Student: The target is a VRR-NUC domain-containing protein from Deinococcus.

Target sequence: MPFDETFLREYRRKHPHLFPEEAQPSPPPAPAPPRDNGYPDEAAFQVAAVRELTALGWHVQESYKGSRRGGSVYMTVGWPDLVLYLPDGRRRLWFAELKQPGNKPSDDQLACHARLRAAGFRVVVAYTLAELLAAEQEERA

Starting minibinder: MRELTEEQKERLRTSKDLLDDIAVFREVDGDYSAEEIAAEIQAMRTAKDGDEKVARFEAARRARQ

Here is the predicted structure of the unmutated complex.
């Protein structure tokens, strides 16, 4: 199917005589879950994520995005956006990579995530705040 | 607190990968708490070069005693 579902849906609606069984007189099927996370860009998504996780009691370290010129010399290639932990002696430290829907982790990020997981750390890739908070619930013991 | 070996110091000094630096920590101090790992990640991010990274790491370890 070279078209997305929106195009095909519009085409069927415009040509009901070509799709009599598909021209539905009843309510349409429930829509697929949206791929829009409600944020205009990843930076806005990250601001909201940090606010919500902090309100839930997590300490949140945001990864540095600057160049070597003005900041830290050592940036791990593909390092996740967030380091999340609870400071109360529980062994709850995990990583989150935030992406706008439609974007994927880069090859460098995938390689870094695999190394972190092999070292025993959980790495979550989240496209929506709901996904991130579901992962948070799993980390809360 | 165990002293870093010269090999471990050299690994920290020359590393360009925070995960390799965390691996040195696990060799020296064993199983870290989440708070200790998070503090080390932050310390490694602020060093200007490898010599400063080793110096900051050793200073932070002494201060935690």
């Amino acid at each position: 199917m070279p078209f997305d579902e929106t195009f095909l849906r519009e085409y069927r609606r415009k040509h009901p005589h070509l799709f009599p069984e598909e021209a539905q007189p009843s309510p349409p099927p429930a829509p697929a879950p949206p791929r829009d996370n409600g944020y205009p860009d990843e930076a806005a998504f990250q601001v909201a994520a940090v606010r919500e996780l902090t309100a839930l009691g997590w300490h949140v370290q945001e990864s540095y995005k600057g160049s070597r010129r003005g900041g830290s010399v050592y940036m791990t290639v593909g390092w996740p956006d967030l380091v999340l932990y609870l400071p109360d002696g529980r062994r709850r430290l995990w990583f989150a990579e935030l992406k706008q829907p439609g974007n994927k982790p880069s090859d460098d990020q995938l390689a870094c995530h695999a190394r972190l997981r092999a070292a025993g750390f959980r790495v979550v890739v989240a496209y929506t705040l709901a996904e991130l908070l579901a992962a948070e619930q799993e980390e809360r013991a | 607190m165990r002293e870093l070996t010269e090999e471990q110091k050299e690994r920290l000094r020359t590393s360009k990968d925070l995960l390799d630096d965390i691996a040195v920590f696990r060799e020296v101090d064993g199983d870290y708490s989440a708070e200790e790992i998070a503090a080390e990640i932050q310390a490694m991010r602020t060093a200007k070069d490898g010599d400063e990274k080793v110096a900051r790491f050793e200073a932070a370890r002494r201060a935690r005693q």

Tutor: All structures and binding changes here are computed predictions, not laboratory measurements.

Student: What does p.Arg26Glu/p.Glu35Ala do to the binder?

Tutor: Arg26, in helix 2, hydrogen-bonds to the target's Ala119 backbone and touches its Phe121; Glu35, in helix 3, rests against target Tyr85 and Pro87. The mutant ranks lower, so the starting design remains the current lead. No reliable pose emerges, and neither mutation can be blamed alone.

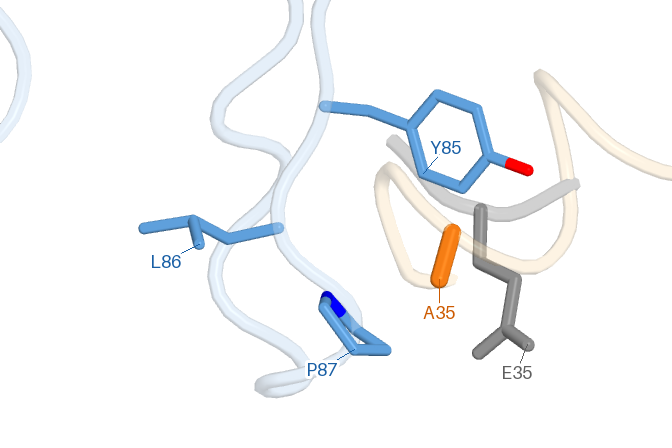
The p.Glu35Ala site, with the old side chain gray, the new one orange, and target Tyr85, Leu86 and Pro87 blue. Here and below, any dashes link polar atoms that lie close in one sampled model; the text follows the consensus of the predictions, so the two can differ.

Student: What about p.Leu19Gln?

Tutor: Leu19, in helix 2, lies against target Arg115 and Leu116. Predicted affinity falls. The new contacts are uncertain, but a polar amide probably suits this patch less than a hydrophobic side chain does.

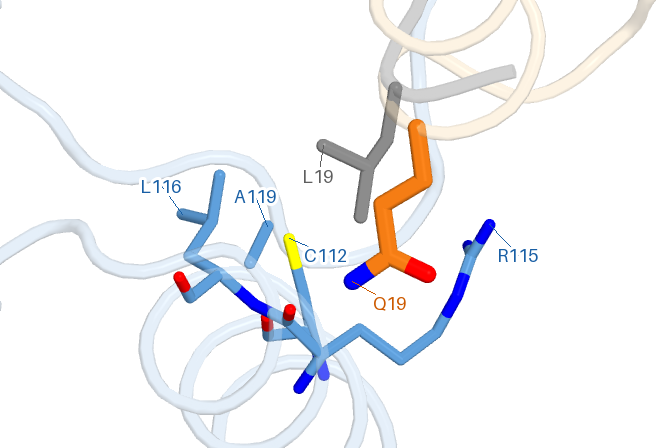
The p.Leu19Gln mutant laid onto the earlier pose, beside target Arg115 and Leu116.

Student: And p.Glu35Lys?

Tutor: This reverses the charge beside target Tyr85 and Pro87. The mutant is expected to be a weaker binder. Without a dependable pose, either lysine's charge or its longer reach could be responsible.

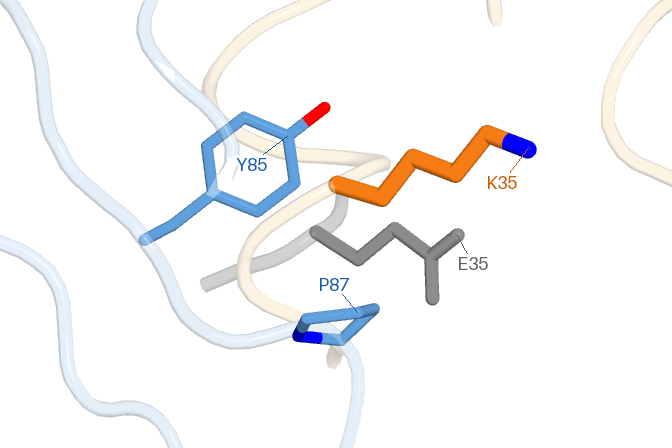
The p.Glu35Lys site with target Tyr85 and Pro87.

Student: How does p.Arg26Met/p.Asp31Ser/p.Glu35Leu/p.Lys53Arg fare?

Tutor: Besides Arg26 and Glu35, this replaces loop residue Asp31, salt-bridged to target Arg91, and helix 4's Lys53, which leans on target Tyr74. It ranks lower. Its placement is unresolved, and the four effects cannot be separated.

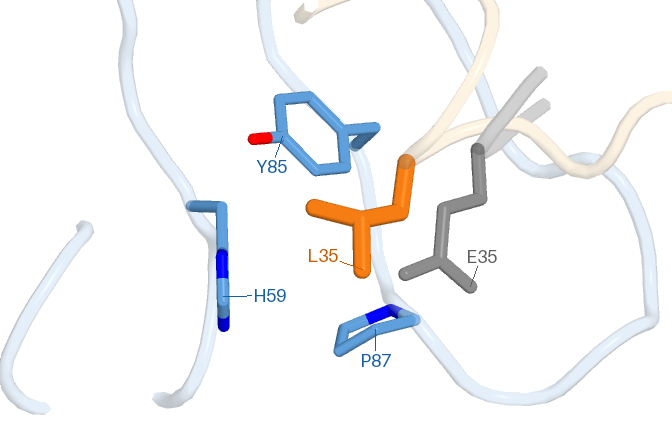
The p.Glu35Leu site with target His59, Tyr85 and Pro87.

Student: What happens with p.Ile41Val?

Tutor: Ile41, in helix 3, nestles against target Trp79 and Phe95. Predicted affinity drops. The pose is uncertain, but valine, one carbon smaller, may fill the space by those rings less well.

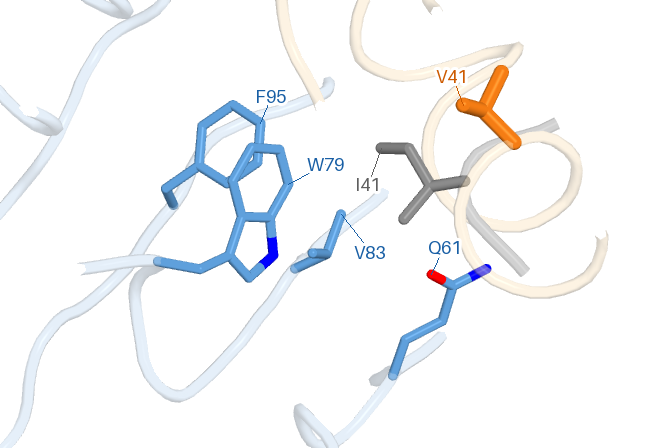
The p.Ile41Val mutant overlaid on the earlier pose, near target Trp79, Val83 and Phe95.

Student: And p.Arg26Met alone?

Tutor: This replaces the arginine touching target Ala119 and Phe121. The ranking is essentially unchanged, and the current lead stays. Met26 only grazes target Arg91, and binder Asp31 loses its salt bridge to that residue, suggesting that both this bridge and Arg26's hydrogen bond are dispensable.

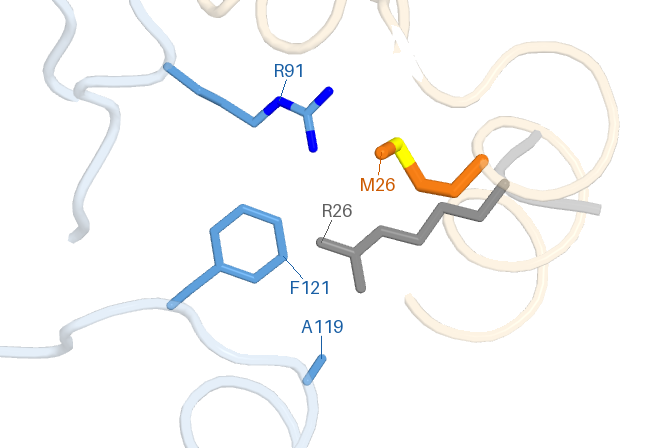
The p.Arg26Met site with target Arg91, Ala119 and Phe121.

Student: What does p.Ala38Trp/p.Ile41Tyr do?

Tutor: In helix 3, Ala38 touches target Tyr85 and hydrogen-bonds through its backbone to target Gln61, while Ile41 meets target Trp79 and Phe95. The mutant ranks lower. It has no trustworthy pose; two bulky rings may overcrowd this face.

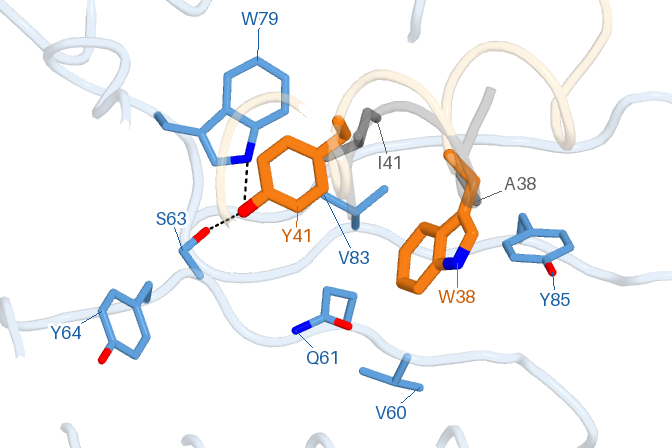
The p.Ala38Trp/p.Ile41Tyr sites with target Gln61, Trp79, Val83 and Tyr85.

Student: How about p.Ala38Lys/p.Arg45His?

Tutor: Ala38 sits against target Tyr85, and Arg45, further along helix 3, against target Ser63. Weaker binding is expected. The contacts are unresolved; lysine may be too long for alanine's space, though histidine could also contribute.

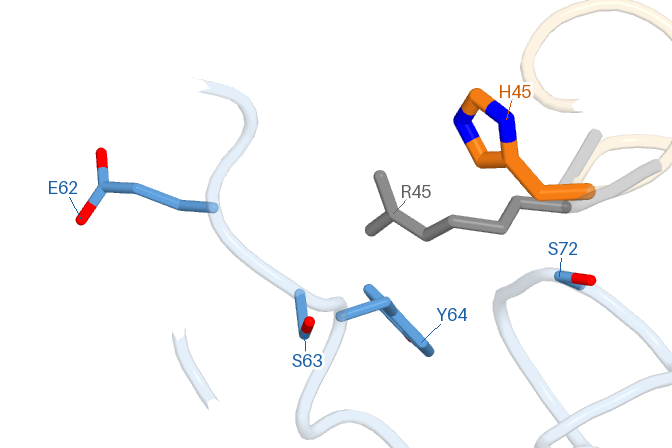
The p.Arg45His site laid onto the earlier pose, near target Glu62, Ser63, Tyr64 and Ser72.

Student: And p.Glu35Gln/p.Lys53Arg?

Tutor: Glu35 contacts target Tyr85 and Pro87, and Lys53 contacts target Tyr74. Predicted affinity falls. No clear pose explains why; losing the negative charge might matter, but that mutation is not isolated.

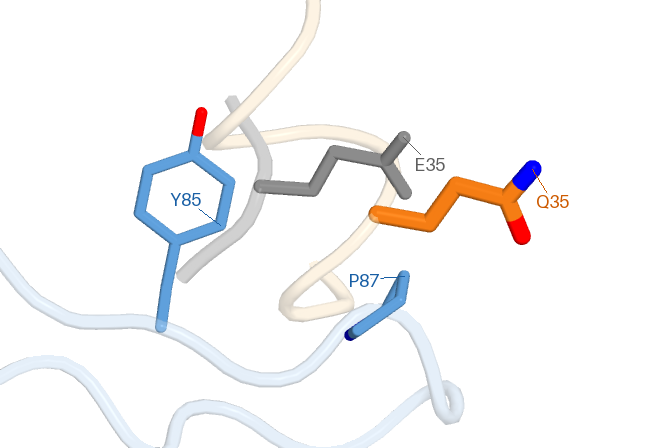
The p.Glu35Gln site with target Tyr85 and Pro87.

Student: What comes of p.Arg26Tyr/p.Gln42Ser?

Tutor: Arg26 meets target Ala119 and Phe121, while Gln42, in helix 3, brushes target Gln61. This mutant ranks lower, with its placement uncertain. Since methionine is tolerated at 26, tyrosine's bulk or the serine seems a likelier cause than losing arginine.

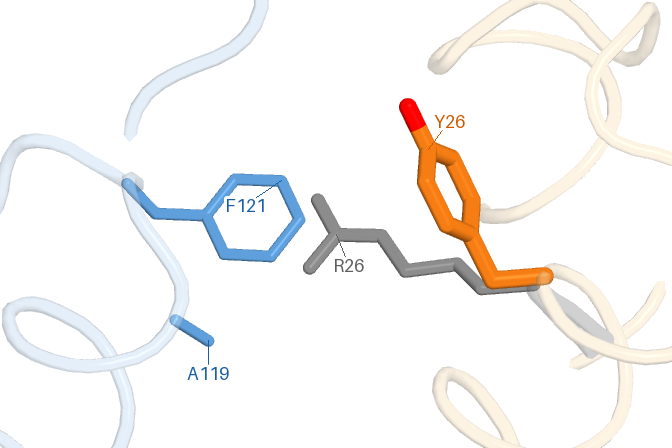
The p.Arg26Tyr site overlaid on the earlier pose, beside target Ala119 and Phe121.

Student: What about p.Ser33Thr?

Tutor: Ser33, in the loop before helix 3, has no lasting target contact. The mutant ranks higher and becomes the current lead. Thr33 just brushes target Arg91, and binder Leu18 loses its backbone hydrogen bond to target Thr76. These contacts do not explain the gain.

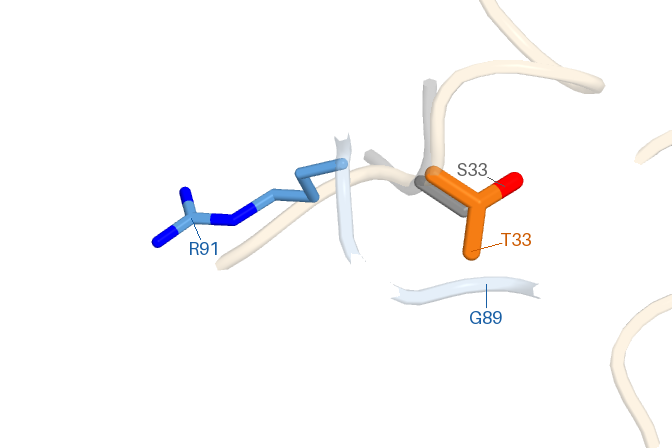
The p.Ser33Thr site with target Gly89 and Arg91.

Student: On that background, what does p.Met44Ala do?

Tutor: Met44, in helix 3, lightly touches target Ser72 and Val73. Predicted affinity falls, so methionine stays. With no reliable pose, the cause is unclear.

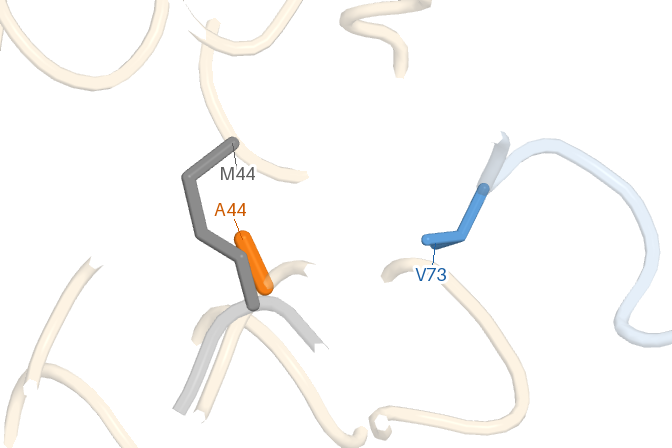
The p.Met44Ala site with target Val73.

Student: And p.Glu35Trp?

Tutor: Glu35 still rests on target Tyr85 and Pro87. The mutant is expected to be a far weaker binder. Its contacts are unresolved, but every replacement tried here, alone or combined, accompanies a loss, suggesting that glutamate's size and charge together suit the site.

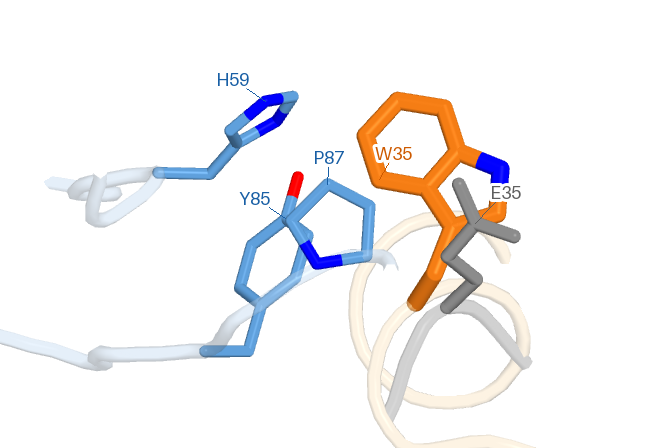
The p.Glu35Trp site with target His59, Tyr85 and Pro87.

Student: How does p.Asp21Ser/p.Glu40Leu/p.Arg45Asn/p.Ala60Val fare?

Tutor: Asp21, Glu40 and Ala60, in helices 2, 3 and 4, make no consistent target contact; Arg45 skims target Glu62, Ser63, Arg68 and Ser72. Predicted affinity rises, and all four mutations carry forward. Only Asn45 reaches the target, lightly touching Tyr64, Tyr74, Met75, Thr76 and Trp79. Elsewhere, binder Leu18 regains its bond to target Thr76, Arg26 settles against target Phe121, Tyr32 trades packing on target Arg91 for a backbone hydrogen bond, and Ala34 leaves target Tyr85. The binder may sit slightly differently, but no single mutation earns the credit.

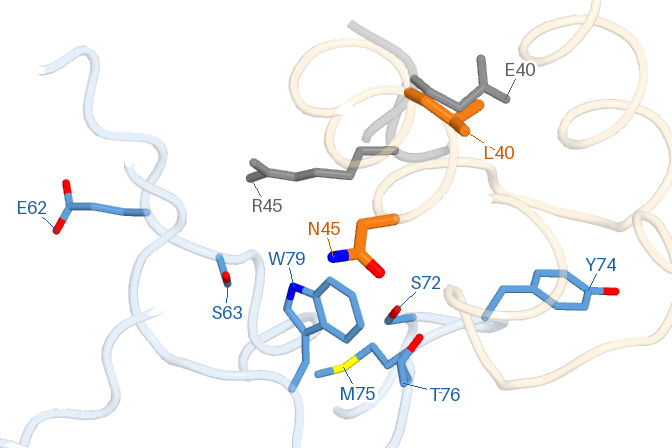
The p.Glu40Leu/p.Arg45Asn sites with target Ser63, Tyr74, Met75 and Trp79.

Student: What happens with p.Val24Leu/p.Met44Ala?

Tutor: Val24, in helix 2, has no regular target contact, and Met44 now grazes target Tyr74. The mutant ranks higher and takes over as the current lead. Neither new residue engages the target, but binder Asp20 gains a salt bridge to target Arg115, and Ile37 replaces Ile22 against target Phe121. Since p.Met44Ala alone ranks lower in an earlier background, its effect may depend on, or be outweighed by, other mutations.

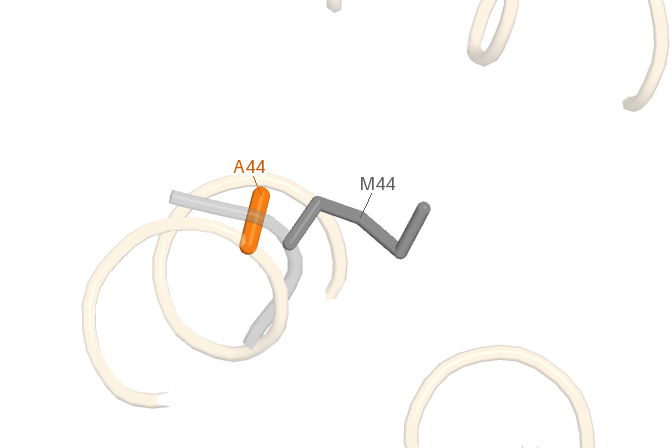
The p.Met44Ala site, with no target residue close enough to draw.

Student: And p.Phe25Leu?

Tutor: Phe25, in helix 2, makes no stable target contact. A stronger binder is expected, so the mutation is kept. Leu25 also stays off the target, yet binder Asp17 gains packing and a hydrogen bond with target Thr76, and Leu18 meets target Met75. Repacking within the binder may position that segment better.

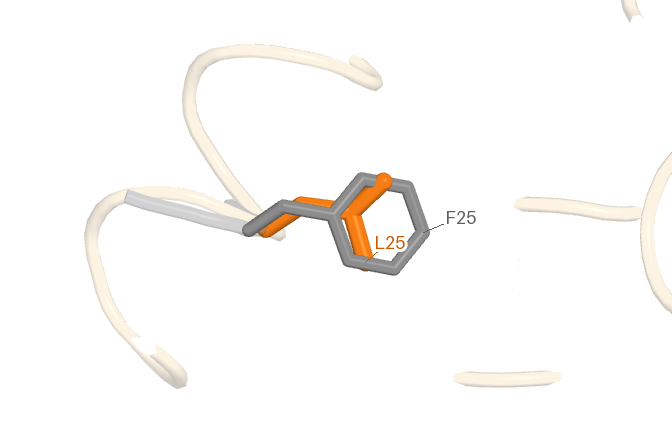
The p.Phe25Leu site, with no target residue near enough to show.

Student: What does p.Lys9Arg/p.Asn45Arg do?

Tutor: Lys9, in helix 1, has no persistent target contact; Asn45 now hydrogen-bonds to the target's Tyr64 backbone and touches its Tyr64 and Met75. Predicted affinity rises, making this the current lead. Arg9 stays off the target, and the restored Arg45 simply lies against target Tyr64. The contacts offer no clear explanation, and either mutation could be responsible.

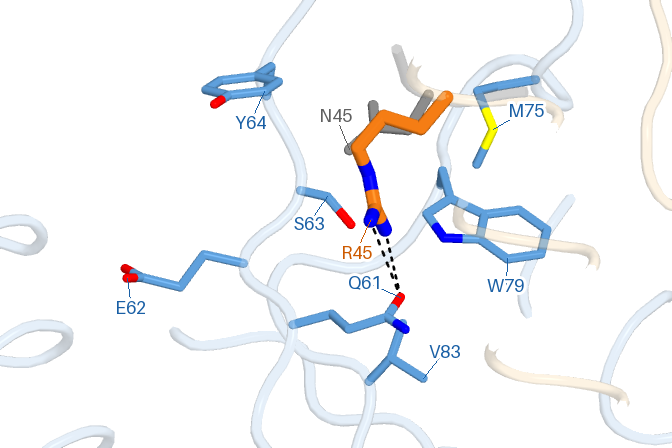
The p.Asn45Arg site with target Ser63, Tyr64, Met75 and Trp79.

Student: How about p.Leu18Asn/p.Arg45His/p.Gly50Trp/p.Lys53Trp?

Tutor: Leu18, in helix 2, rests on target Met75 and Trp79, its backbone hydrogen-bonding to target Tyr74 and Thr76. Arg45 touches target Tyr64. In helix 4, Gly50's backbone bonds to target Tyr74, which Lys53 also touches. The mutant ranks far lower and is dropped.

Asn18 keeps leucine's contacts and adds hydrogen bonds to target Thr76, His45 shifts to target Ser63 and Met75, and Trp50 adds packing on target Tyr74. Trp53 disengages, and binder Lys16 leaves target Val73. Burying a polar amide may cost more than its hydrogen bonds repay, though the other mutations could share the blame.

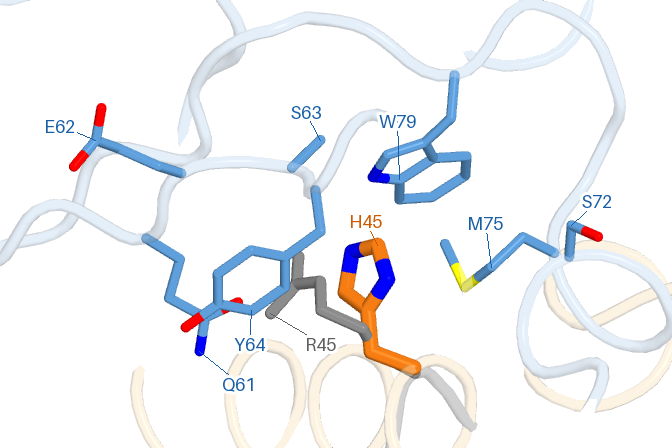
The p.Arg45His site with target Ser63, Tyr64 and Met75.

Student: And p.Ala44Pro?

Tutor: Ala44 lightly contacts target Tyr74 and Met75. Predicted affinity falls, so alanine stays. Pro44 loses those contacts. Binder Gln42 gains packing on target Gln61, but Asp17 and Leu19 lose theirs on target Thr76, and Leu18 loses its backbone bond to target Tyr74. Proline lacks a backbone amide hydrogen and probably distorts helix 3.

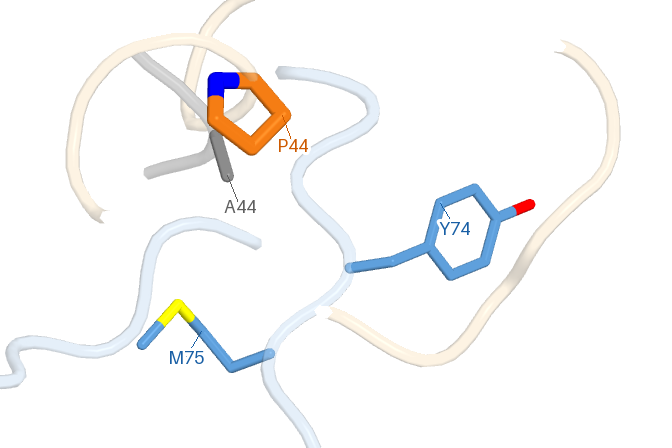
The p.Ala44Pro site with target Tyr74 and Met75.

Student: Which design ranks highest overall?

Tutor: The current lead, p.Lys9Arg/p.Asp21Ser/p.Val24Leu/p.Phe25Leu/p.Ser33Thr/p.Glu40Leu/p.Met44Ala/p.Ala60Val, ranks far higher than the start and has a confidently predicted interface.

Final sequence: MRELTEEQRERLRTSKDLLDSIALLREVDGDYTAEEIAALIQAARTAKDGDEKVARFEAVRRARQ

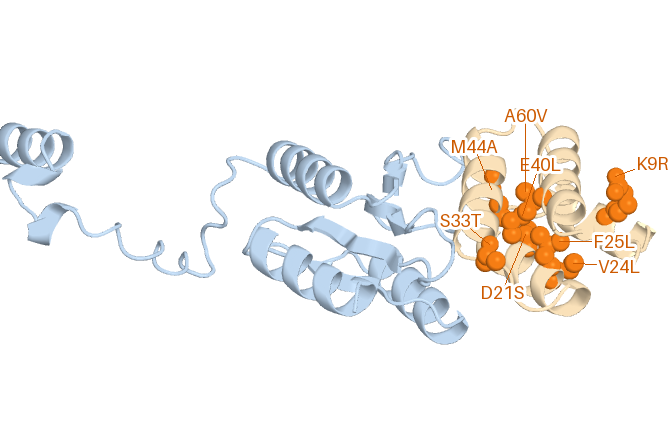
The final complex, with the target pale blue, the binder pale orange, and side chains that differ from the start as orange spheres.

Student: What does this target want from a binder?

Tutor: The predictions favor an aliphatic center: Leu18 against target Met75 and Trp79, Leu19 against target Trp79, Arg115 and Leu116, Ile37 against target Leu93 and Phe121, and Ile41 against target Trp79, Val83, Leu93 and Phe95. Small Ala34 and Ala38 fit beside target Leu93 and Tyr85.

Around that center, they favor Glu35 on target Tyr85 and Pro87, acidic Asp17 and Asp20 paired with target Arg115, and Leu18's backbone bonded to target Tyr74 and Thr76. Arg45 covers target Tyr64, Gly50 and Lys53 meet target Tyr74, and position 26 accepts arginine or methionine.

They disfavor replacing Glu35, shortening Ile41, making Leu19 polar or putting proline at 44; less certainly, they disfavor bulk at 38 and a polar residue at 18. The predicted gains come with the central side chains intact and mutations at or beyond the interface's edge.